The target is a Uma2 family endonuclease from an Acidobacteriota bacterium.

Target sequence: MSLPKGRFILSVAEYLEGEKDSAVRHEYVAGQAYAMAGASARHNRIALNIAGRLNDLLAGGECETFISDMKVSVAPDLYYYPDVFVACDPPGGNDYVCTEPCLVVEVLSPSTERADRHEKLAAYRNCPSVREYALVSQDRMLVELHRRVGDGWQTELLTETDEHCAFDSVGLTLTLADIYRNVRFDEPAEA

Starting minibinder: SKSFEEIVKEILEKIKGAPKEIIEKFEEIMEEVPNVNLARNFQFFLDFGPEKFEKFVREVYEEIQ

Predicted structure:
Amino acid sequence: MSLPKGRFILSVAEYLEGEKDSAVRHEYVAGQAYAMAGASARHNRIALNIAGRLNDLLAGGECETFISDMKVSVAPDLYYYPDVFVACDPPGGNDYVCTEPCLVVEVLSPSTERADRHEKLAAYRNCPSVREYALVSQDRMLVELHRRVGDGWQTELLTETDEHCAFDSVGLTLTLADIYRNVRFDEPAEA
Amino acid sequence: SKSFEEIVKEILEKIKGAPKEIIEKFEEIMEEVPNVNLARNFQFFLDFGPEKFEKFVREVYEEIQ
Repeated sequence: MSLPKGRFILSVAEYLEGEKDSAVRHEYVAGQAYAMAGASARHNRIALNIAGRLNDLLAGGECETFISDMKVSVAPDLYYYPDVFVACDPPGGNDYVCTEPCLVVEVLSPSTERADRHEKLAAYRNCPSVREYALVSQDRMLVELHRRVGDGWQTELLTETDEHCAFDSVGLTLTLADIYRNVRFDEPAEA
Repeated sequence: SKSFEEIVKEILEKIKGAPKEIIEKFEEIMEEVPNVNLARNFQFFLDFGPEKFEKFVREVYEEIQ
């Protein structure tokens, strides 16, 4: 079947226009929009534990903490909604899209594909403003912290309650106990 | 990410109340062009609203004729 190539691609303009009035949020990756699933209570608690501490630390300063509903675009064909992010002066973009985040935190869902994680990691690593990118498991106590060091990146895997997750970009250090406060792992995170 | 079959099933469940013409055309399109990216575009327009979805169905249907 020979349809025009444009029928297999959603343009950025189409995505942004539809996203204004859409019943659900979509991430956009290179011509494709992906509906976001609702978050579990566990997902929400982890995100709130981190965002609350960031907001308490940073309020009134040069950096601002954002949650869930704020778009981030680190390349012209990429639009994401990170669970938590921080942008500092100047944040780039406009009131609806941040283009220069410094810290990005994602709470992983059970359905997150390894390929999708790889694509996002590469996208954030290619954005000069991004100093740290954290992937936080909701299925077990595990934080994967990527930090920009010189021309490269270091990765820490944190698994114990008393280990320290240091967001050097913003000067906040949390223990995994802080991150996972009020979180239990005896229930499946799947919807 | 969801499979082609999963996406099509989700769309069909959501459009049970749509005009029969739209449902039949959508089914024929997915039969003729079983492409996950096309199915995802249908789902995006459905999330936008029924009018956008139905317009997209009609347009794509004409193109495969």

None of these binders has been made or tested, so every structure and every effect on binding is a computed prediction.

## Mutant 1: L38Q

We begin with L38Q, in the binder's third helix, where the leucine rests against R7 and F8 of the target. It is through this one mutation that the binder is modified, and its predicted affinity falls steeply.

The model cannot place the mutant on the target with confidence, so we have no new contacts to inspect. Leucine suits the aromatic ring of F8 and the hydrocarbon stem of R7, and a polar amide is probably a poor substitute there. The starting design remains our template, the sequence on which the next mutant is built.

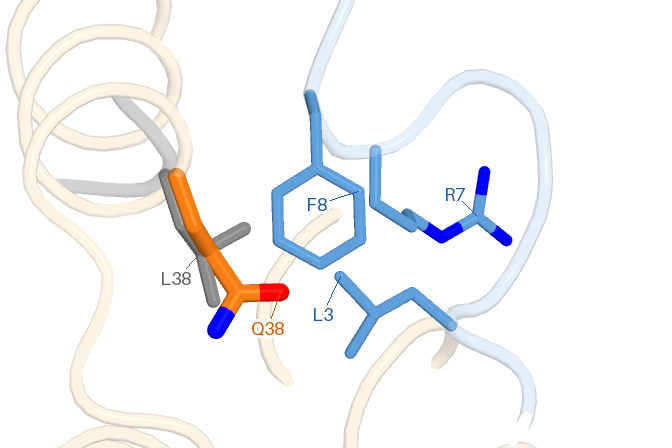
L38Q beside target residues L3, R7 and F8, with the old side chain in gray, the new one in orange and the target's residues in blue. Dashes in these pictures mark polar contacts in a single prediction; the discussion ignores those that don't recur across predictions.

## Mutant 2: R40M/E63Y

Next comes R40M/E63Y. In helix 3, R40 hydrogen-bonds to the target's Q32 and lies against its Y34. In helix 4, E63 touches the target's P4 and forms a salt bridge with its R7. The complex with this variant is predicted to be much less tight than the template's.

No reliable binding mode emerges. Methionine cannot offer arginine's hydrogen bond, and tyrosine lacks glutamate's charge. Either loss could be responsible, and we keep neither mutation.

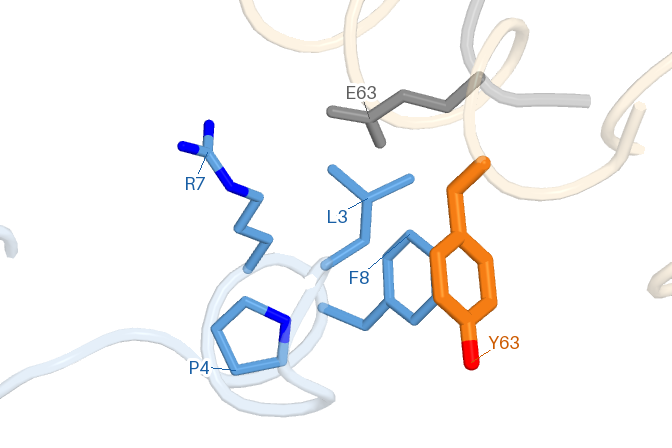
E63Y with target residues L3, P4, R7 and F8.

## Mutant 3: E63F

Now position 63 changes alone, with E63F replacing the glutamate that meets the target's P4 and R7. As a result, computed affinity decreases sharply.

Again the placement is uncertain. A phenyl ring can in principle stack with proline or arginine, but here that apparently does not make up for the lost charge pair. This also shows that a change at 63 is enough for a large predicted loss, even with R40 intact. The template stays.

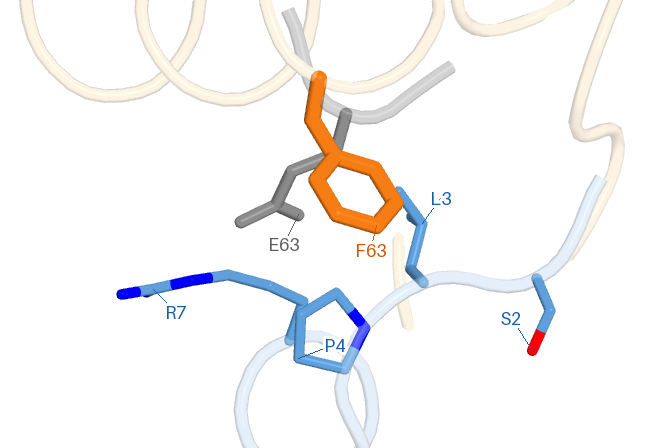
E63F with target residues S2, L3, P4 and R7.

## Mutant 4: R40H/F45Y

With R40H/F45Y, both mutations lie in helix 3. R40 is the partner of the target's Q32 and Y34, and F45 leans on the target's L10. Modified in this way, the binder sees its predicted affinity fall.

H40 still meets Y34 but has no hydrogen bond to Q32, perhaps because it is too short. Y45 only grazes L10 and E14. The binder's E63 picks up a contact with the target's L3, yet both mutated sites have lost something, and we cannot apportion the cost. We set the pair aside.

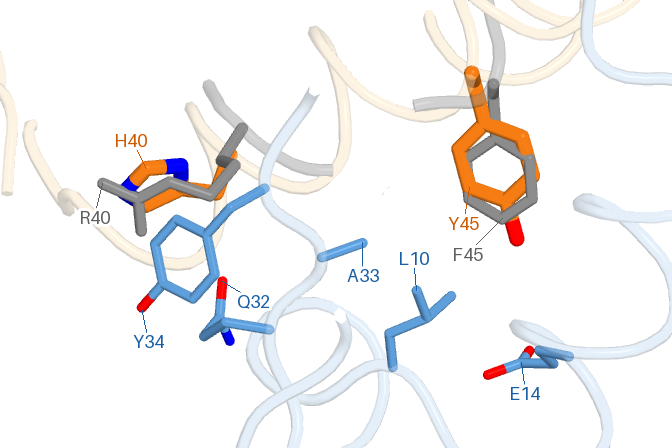
R40H/F45Y with target residues L10, E14, Q32, A33 and Y34.

## Mutant 5: N41R/E59K

Consider N41R/E59K. N41, in helix 3, hydrogen-bonds to the backbone of the target's R7, while E59, in helix 4, makes a salt bridge with that same arginine's side chain. This variant is expected to bind far less tightly than the template.

There is no trustworthy structure of the complex to consult. A lysine at 59 would put positive charge next to R7, and an arginine at 41 might crowd the site. Both explanations are plausible, and neither mutation goes forward.

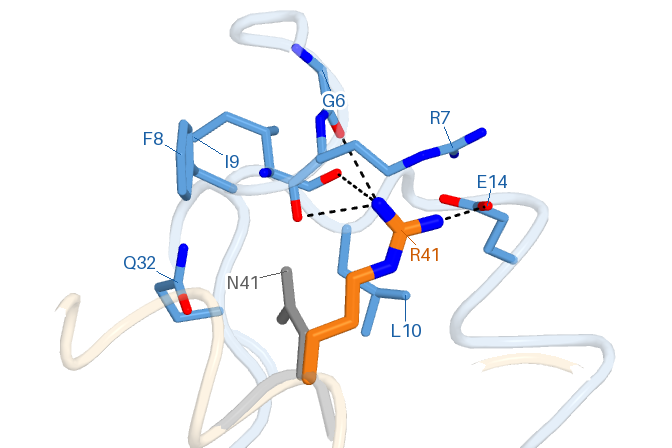
N41R with target residues G6 through L10, E14 and Q32.

## Mutant 6: L38K/F44R

L38K/F44R changes two hydrophobic residues of helix 3. We have met L38 beside the target's R7 and F8. F44 nestles among the target's L10, Y15, G18, H26 and A33. With these mutations, predicted affinity decreases drastically.

The model finds no convincing way to dock the mutant. Charged groups are costly to bury, and both would face largely nonpolar surroundings, with K38 also close to the positive R7. Either could account for the loss, and the template is unchanged.

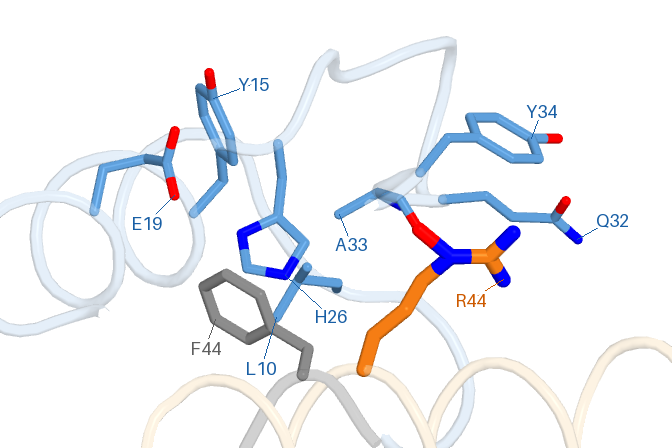
F44R with target residues L10, Y15, E19, H26, A33 and Y34.

## Mutant 7: K25M/F56Y

Our next pair is K25M/F56Y. K25, in helix 2, has no lasting contact with the target, whereas F56, in helix 4, lies against the target's R7. It is through these two mutations that the binder is modified, and its predicted affinity rises.

M25 also stays clear of the target, and Y56 keeps the contact with R7. Elsewhere, the binder's V60 now reaches R7 and its F48 reaches the target's E17. Tyrosine preserves the ring and adds a polar group, which may suit an arginine neighbour, but methionine could be helping through the binder's own fold. We cannot separate them, and both enter the new template.

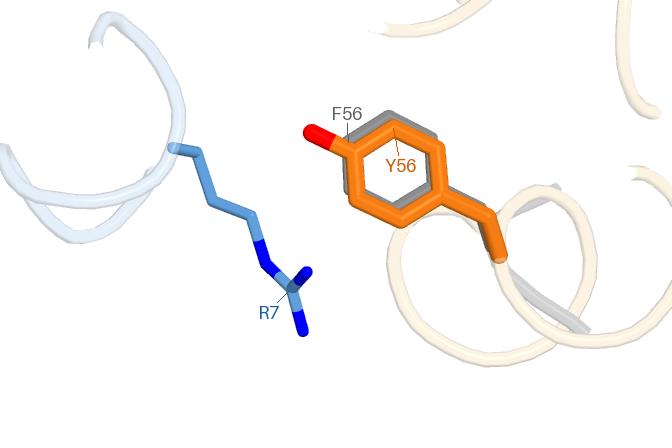
F56Y with target residue R7.

## Mutant 8: N41K

We return to helix 3 with N41K. In the current template, the asparagine hydrogen-bonds to the target's backbone at R7 and I9. The complex with this variant is predicted to be about as tight as the template's.

K41 bonds to the backbone of the target's G6 and I9, runs alongside I9 and L10, and forms a salt bridge with E14. The binder's Y56 gains a hydrogen bond to the R7 backbone, while its V60 loses touch with R7. The richer contacts bring no clear gain, possibly because ordering and desolvating a lysine costs what they return. We keep the asparagine in the template.

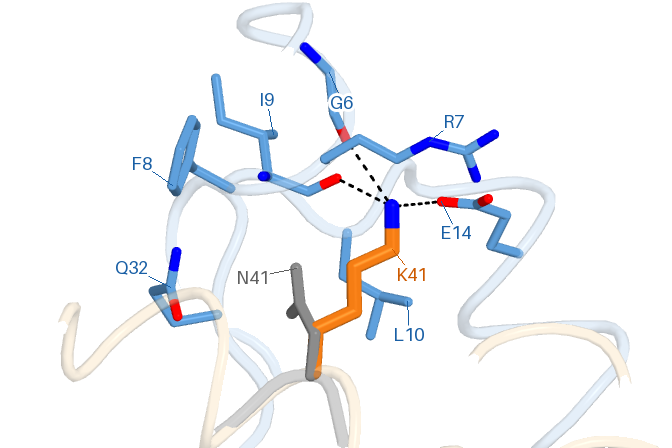
N41K with target residues G6 through L10, E14 and Q32.

## Mutant 9: F48A

F48A trims a side chain at the end of helix 3, where the phenylalanine touches E17, G18 and D21 of the target. As a result of F48A, predicted affinity increases substantially.

The alanine touches only G18, and a new salt bridge appears between the binder's K52 and the target's D21. A large nonpolar ring was probably an awkward neighbour for those acidic residues, and removing it may let the charged partners approach. Notice that a residue can make contacts and still be a liability. A48 joins the template.

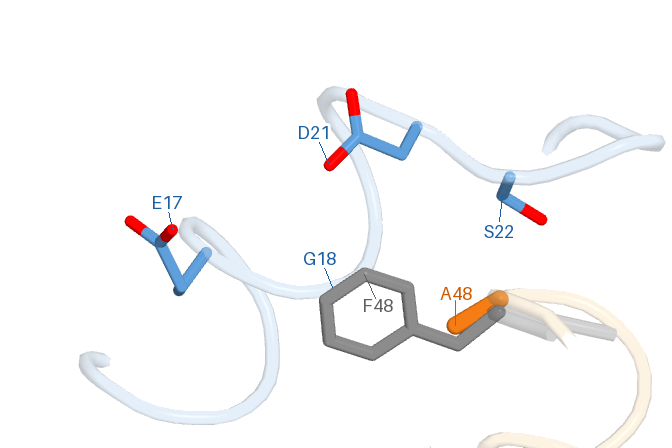
F48A with target residues E17, G18, D21 and S22.

## Mutant 10: Y56H

Y56H exchanges the helix 4 tyrosine that rests on the target's R7 for a smaller ring. With the binder so modified, its computed affinity holds roughly steady.

H56 keeps the R7 contact, although a hydrogen bond between the binder's D47 and the target's S22, involving backbone, drops out. It seems that more than one kind of ring can serve against this arginine. With no clear advantage to histidine, we retain tyrosine.

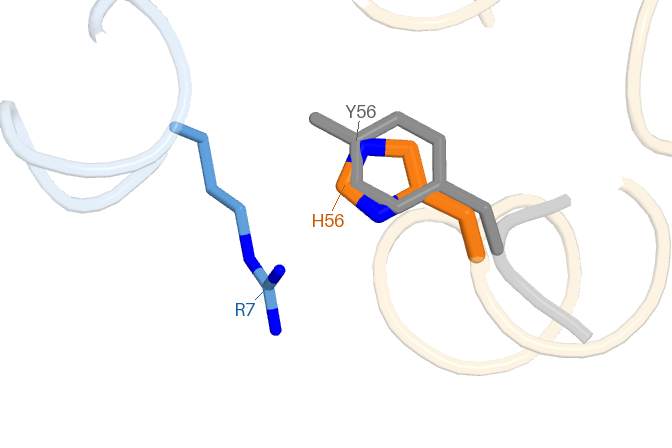
Y56H with target residue R7.

## Mutant 11: N41A/A48L

Now take N41A/A48L, both in helix 3. N41 holds the backbone of the target's R7, and A48 sits against its G18. This variant is modelled as binding much less tightly than the template.

A41 makes no persistent contact, while L48 touches the target's G18 and S22. The binder also loses its contacts from N35 to F8, from D47 to S22 and from V60 to L3. Such scattered losses suggest that the whole binder sits less snugly, whether from the missing hydrogen bond at 41, the renewed bulk at 48, or both. We discard the pair.

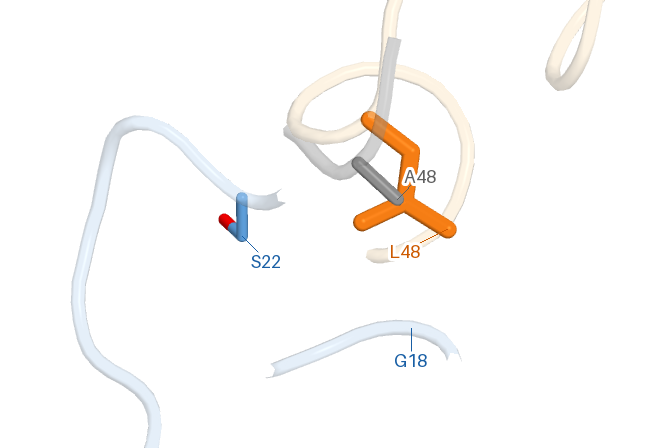
A48L with target residues G18 and S22.

## Mutant 12: E63R

E63R reverses the charge of the helix 4 residue that touches the target's P4 and pairs with its R7. As a result, predicted affinity decreases.

R63 merely brushes the target's M1 and F8. Meanwhile, the binder's N41, Y56 and E59 all lose their interactions with R7. The likely reading is that E63 helps hold this arginine where the others can reach it, a job that neither a positive charge nor the earlier phenyl ring can do. Glutamate stays.

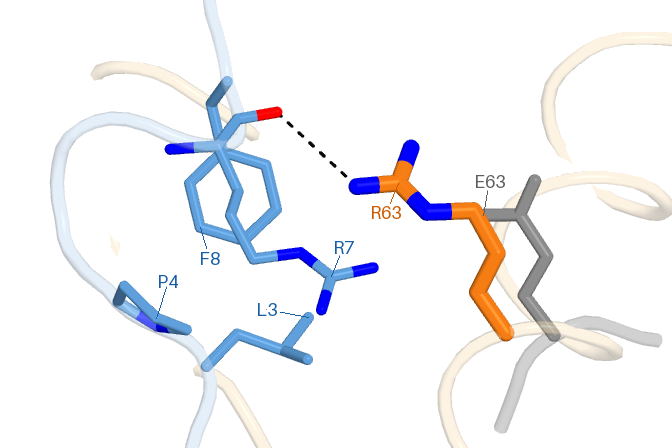
E63R with target residues L3, P4, R7 and F8.

## Mutant 13: E59G

What about the other helix 4 glutamate that forms a salt bridge with the target's R7? It is through E59G that the binder is modified, and its expected affinity holds about steady.

Glycine has only a glancing contact with R7, so the salt bridge is gone at little apparent cost. Presumably E63 is the more important partner. If E59K contributed to the earlier loss, the likelier cause was the added positive charge rather than the missing acid. The template keeps E59.

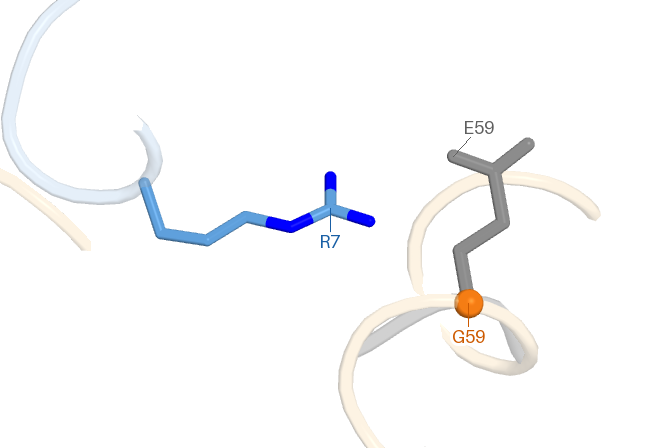
E59G with target residue R7.

## Mutant 14: A48E/Y56R

A48E/Y56R introduces two charges, one where the helix 3 alanine meets the target's G18 and one where the helix 4 tyrosine meets its R7. The resulting complex is predicted to be less tight than the template's.

E48 still touches G18, but brings negative charge close to the target's D21. R56 finds a salt bridge with the target's E14, but sits near the positive R7. The binder's K52 loses its bridge to D21, and its D47 loses the bond to S22. Repulsion at either site could explain the result, and we adopt neither mutation.

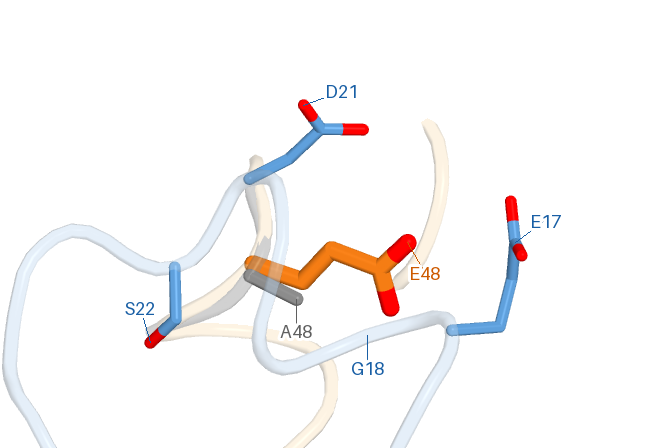
A48E with target residues E17, G18, D21 and S22.

## Mutant 15: F44Q/E63Q

F44Q/E63Q puts glutamine in two places. One is the helix 3 position surrounded by the target's L10, Y15, G18, H26 and A33, and the other is the helix 4 position beside its P4 and R7. Following these mutations, computed affinity decreases steeply.

The model cannot settle on a dependable arrangement. Q44 would lack the ring that fills its pocket, and Q63 would keep glutamate's shape without its charge. Both changes are suspect, so we stay with the template.

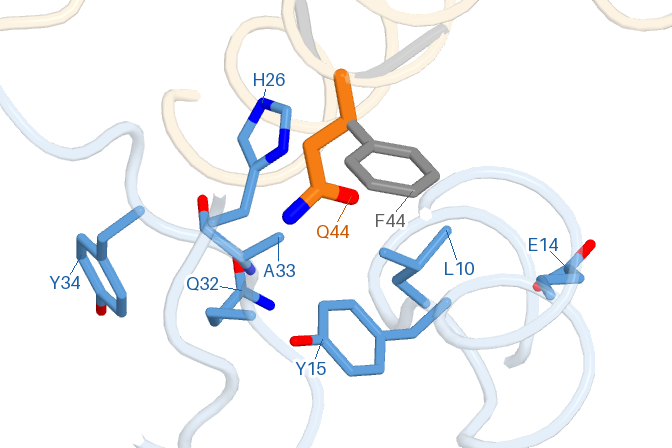
F44Q, with the variant laid onto the earlier design's pose, among target residues L10, Y15, H26, A33 and Y34.

## Mutant 16: E32D/F44L

E32D/F44L is a chemically conservative pair. E32, in helix 2, only skims the target's M1, while F44 occupies the pocket around the target's L10, Y15 and H26. Thus modified, the binder's predicted affinity falls a long way.

Its position on the target is once more unresolved. Given how little E32 touches, F44L is the likelier cause, which would mean that the pocket needs an aromatic ring's size and shape as well as hydrophobicity. Still, aspartate could weaken helix 2, and F44 has not been changed alone. Neither mutation is kept.

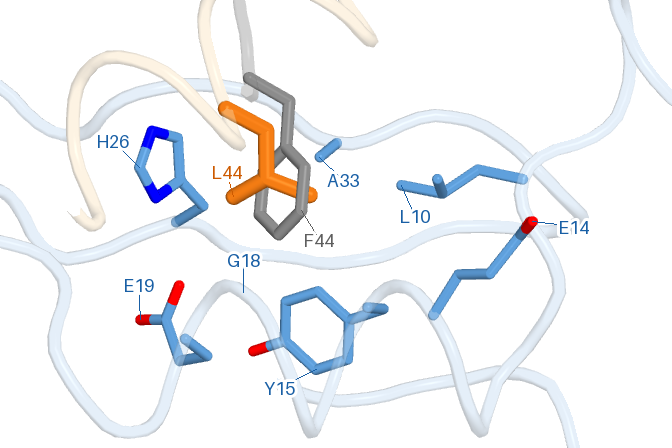
F44L with target residues L10, Y15, G18, H26 and A33.

## Mutant 17: N35R/E63P

In N35R/E63P, we change a loop asparagine that touches the target's F8, together with the helix 4 glutamate that meets its P4 and R7. This variant is expected to bind less tightly than the template.

R35 maintains the F8 contact. P63 touches the target's L3 in place of P4 and R7, and proline may also disturb the end of the helix. The missing salt bridge fits what we have seen at 63, although R35 may share the responsibility. The template stands.

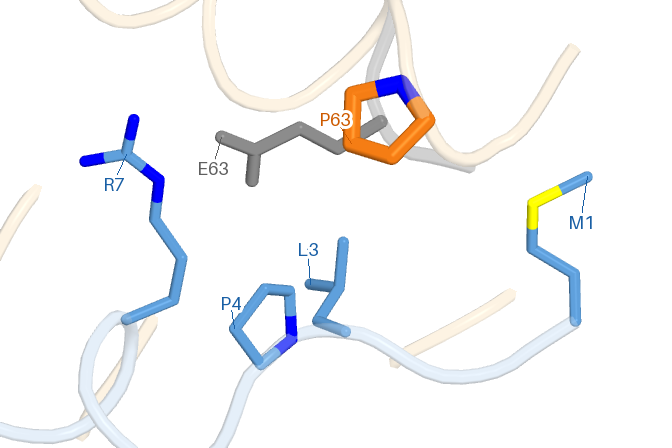
E63P with target residues M1, L3, P4 and R7.

## Mutant 18: N41K/I64L

N41K/I64L combines the lysine we saw earlier with a change near the end of helix 4. N41 bonds to the backbone of the target's R7, and I64 rests against its L3. As a result of this pair, predicted affinity increases.

K41 again bonds to the backbone of the target's G6 and I9, lies along I9 and L10, and pairs with E14. L64 keeps the L3 contact, while the binder's V60 lets go of R7. Since N41K alone made little difference, it is tempting to credit leucine, which generally suits helices better than isoleucine. But that comparison predates F48A, so the lysine may be contributing now. We carry both forward.

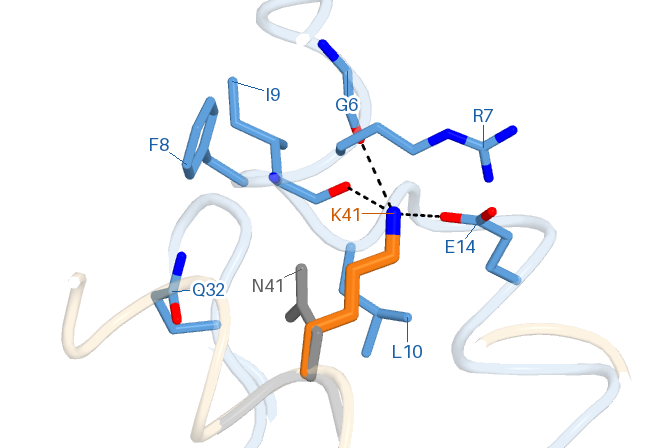
N41K with target residues G6 through L10, E14 and Q32.

## What the predictions favor

That mutant is our best design overall. It carries K25M/N41K/F48A/F56Y/I64L, has a confidently modelled interface, and is predicted to bind far better than the starting design.

Final minibinder: SKSFEEIVKEILEKIKGAPKEIIEMFEEIMEEVPNVNLARKFQFFLDAGPEKFEKYVREVYEELQ

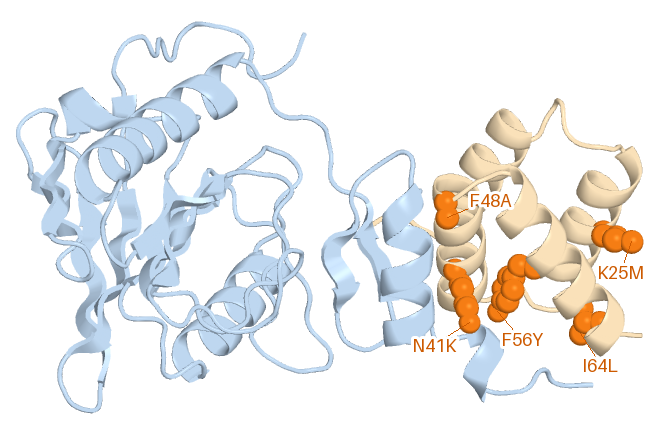
The final complex, with the target in pale blue, the binder in pale orange and the side chains that differ from the start as orange spheres.

So what does this target want? In helix 3 of the binder, the predictions favor leucine at 38, against the target's R7 and F8, and phenylalanine at 44, in the pocket formed by its L10, Y15, G18, H26 and A33. They favor a hydrogen-bond donor at 41 that reaches the target's backbone, either asparagine or lysine, and a small residue at 48, which appears to let the binder's K52 pair with the target's D21. The binder's R40 and F45 are worth retaining, although the evidence for them, as for F44, comes only from double mutants.

In helix 4, the predictions favor surrounding the target's R7 with a glutamate at 63 and a ring such as tyrosine or histidine at 56, while the acid at 59 appears dispensable. Hydrophobic residues at 60 and 64 cover the target's L3. The things to avoid are polar or charged groups at 38 and 44, bulk or negative charge at 48, positive charge beside the target's R7, and any change that gives up the salt bridge from the binder's E63.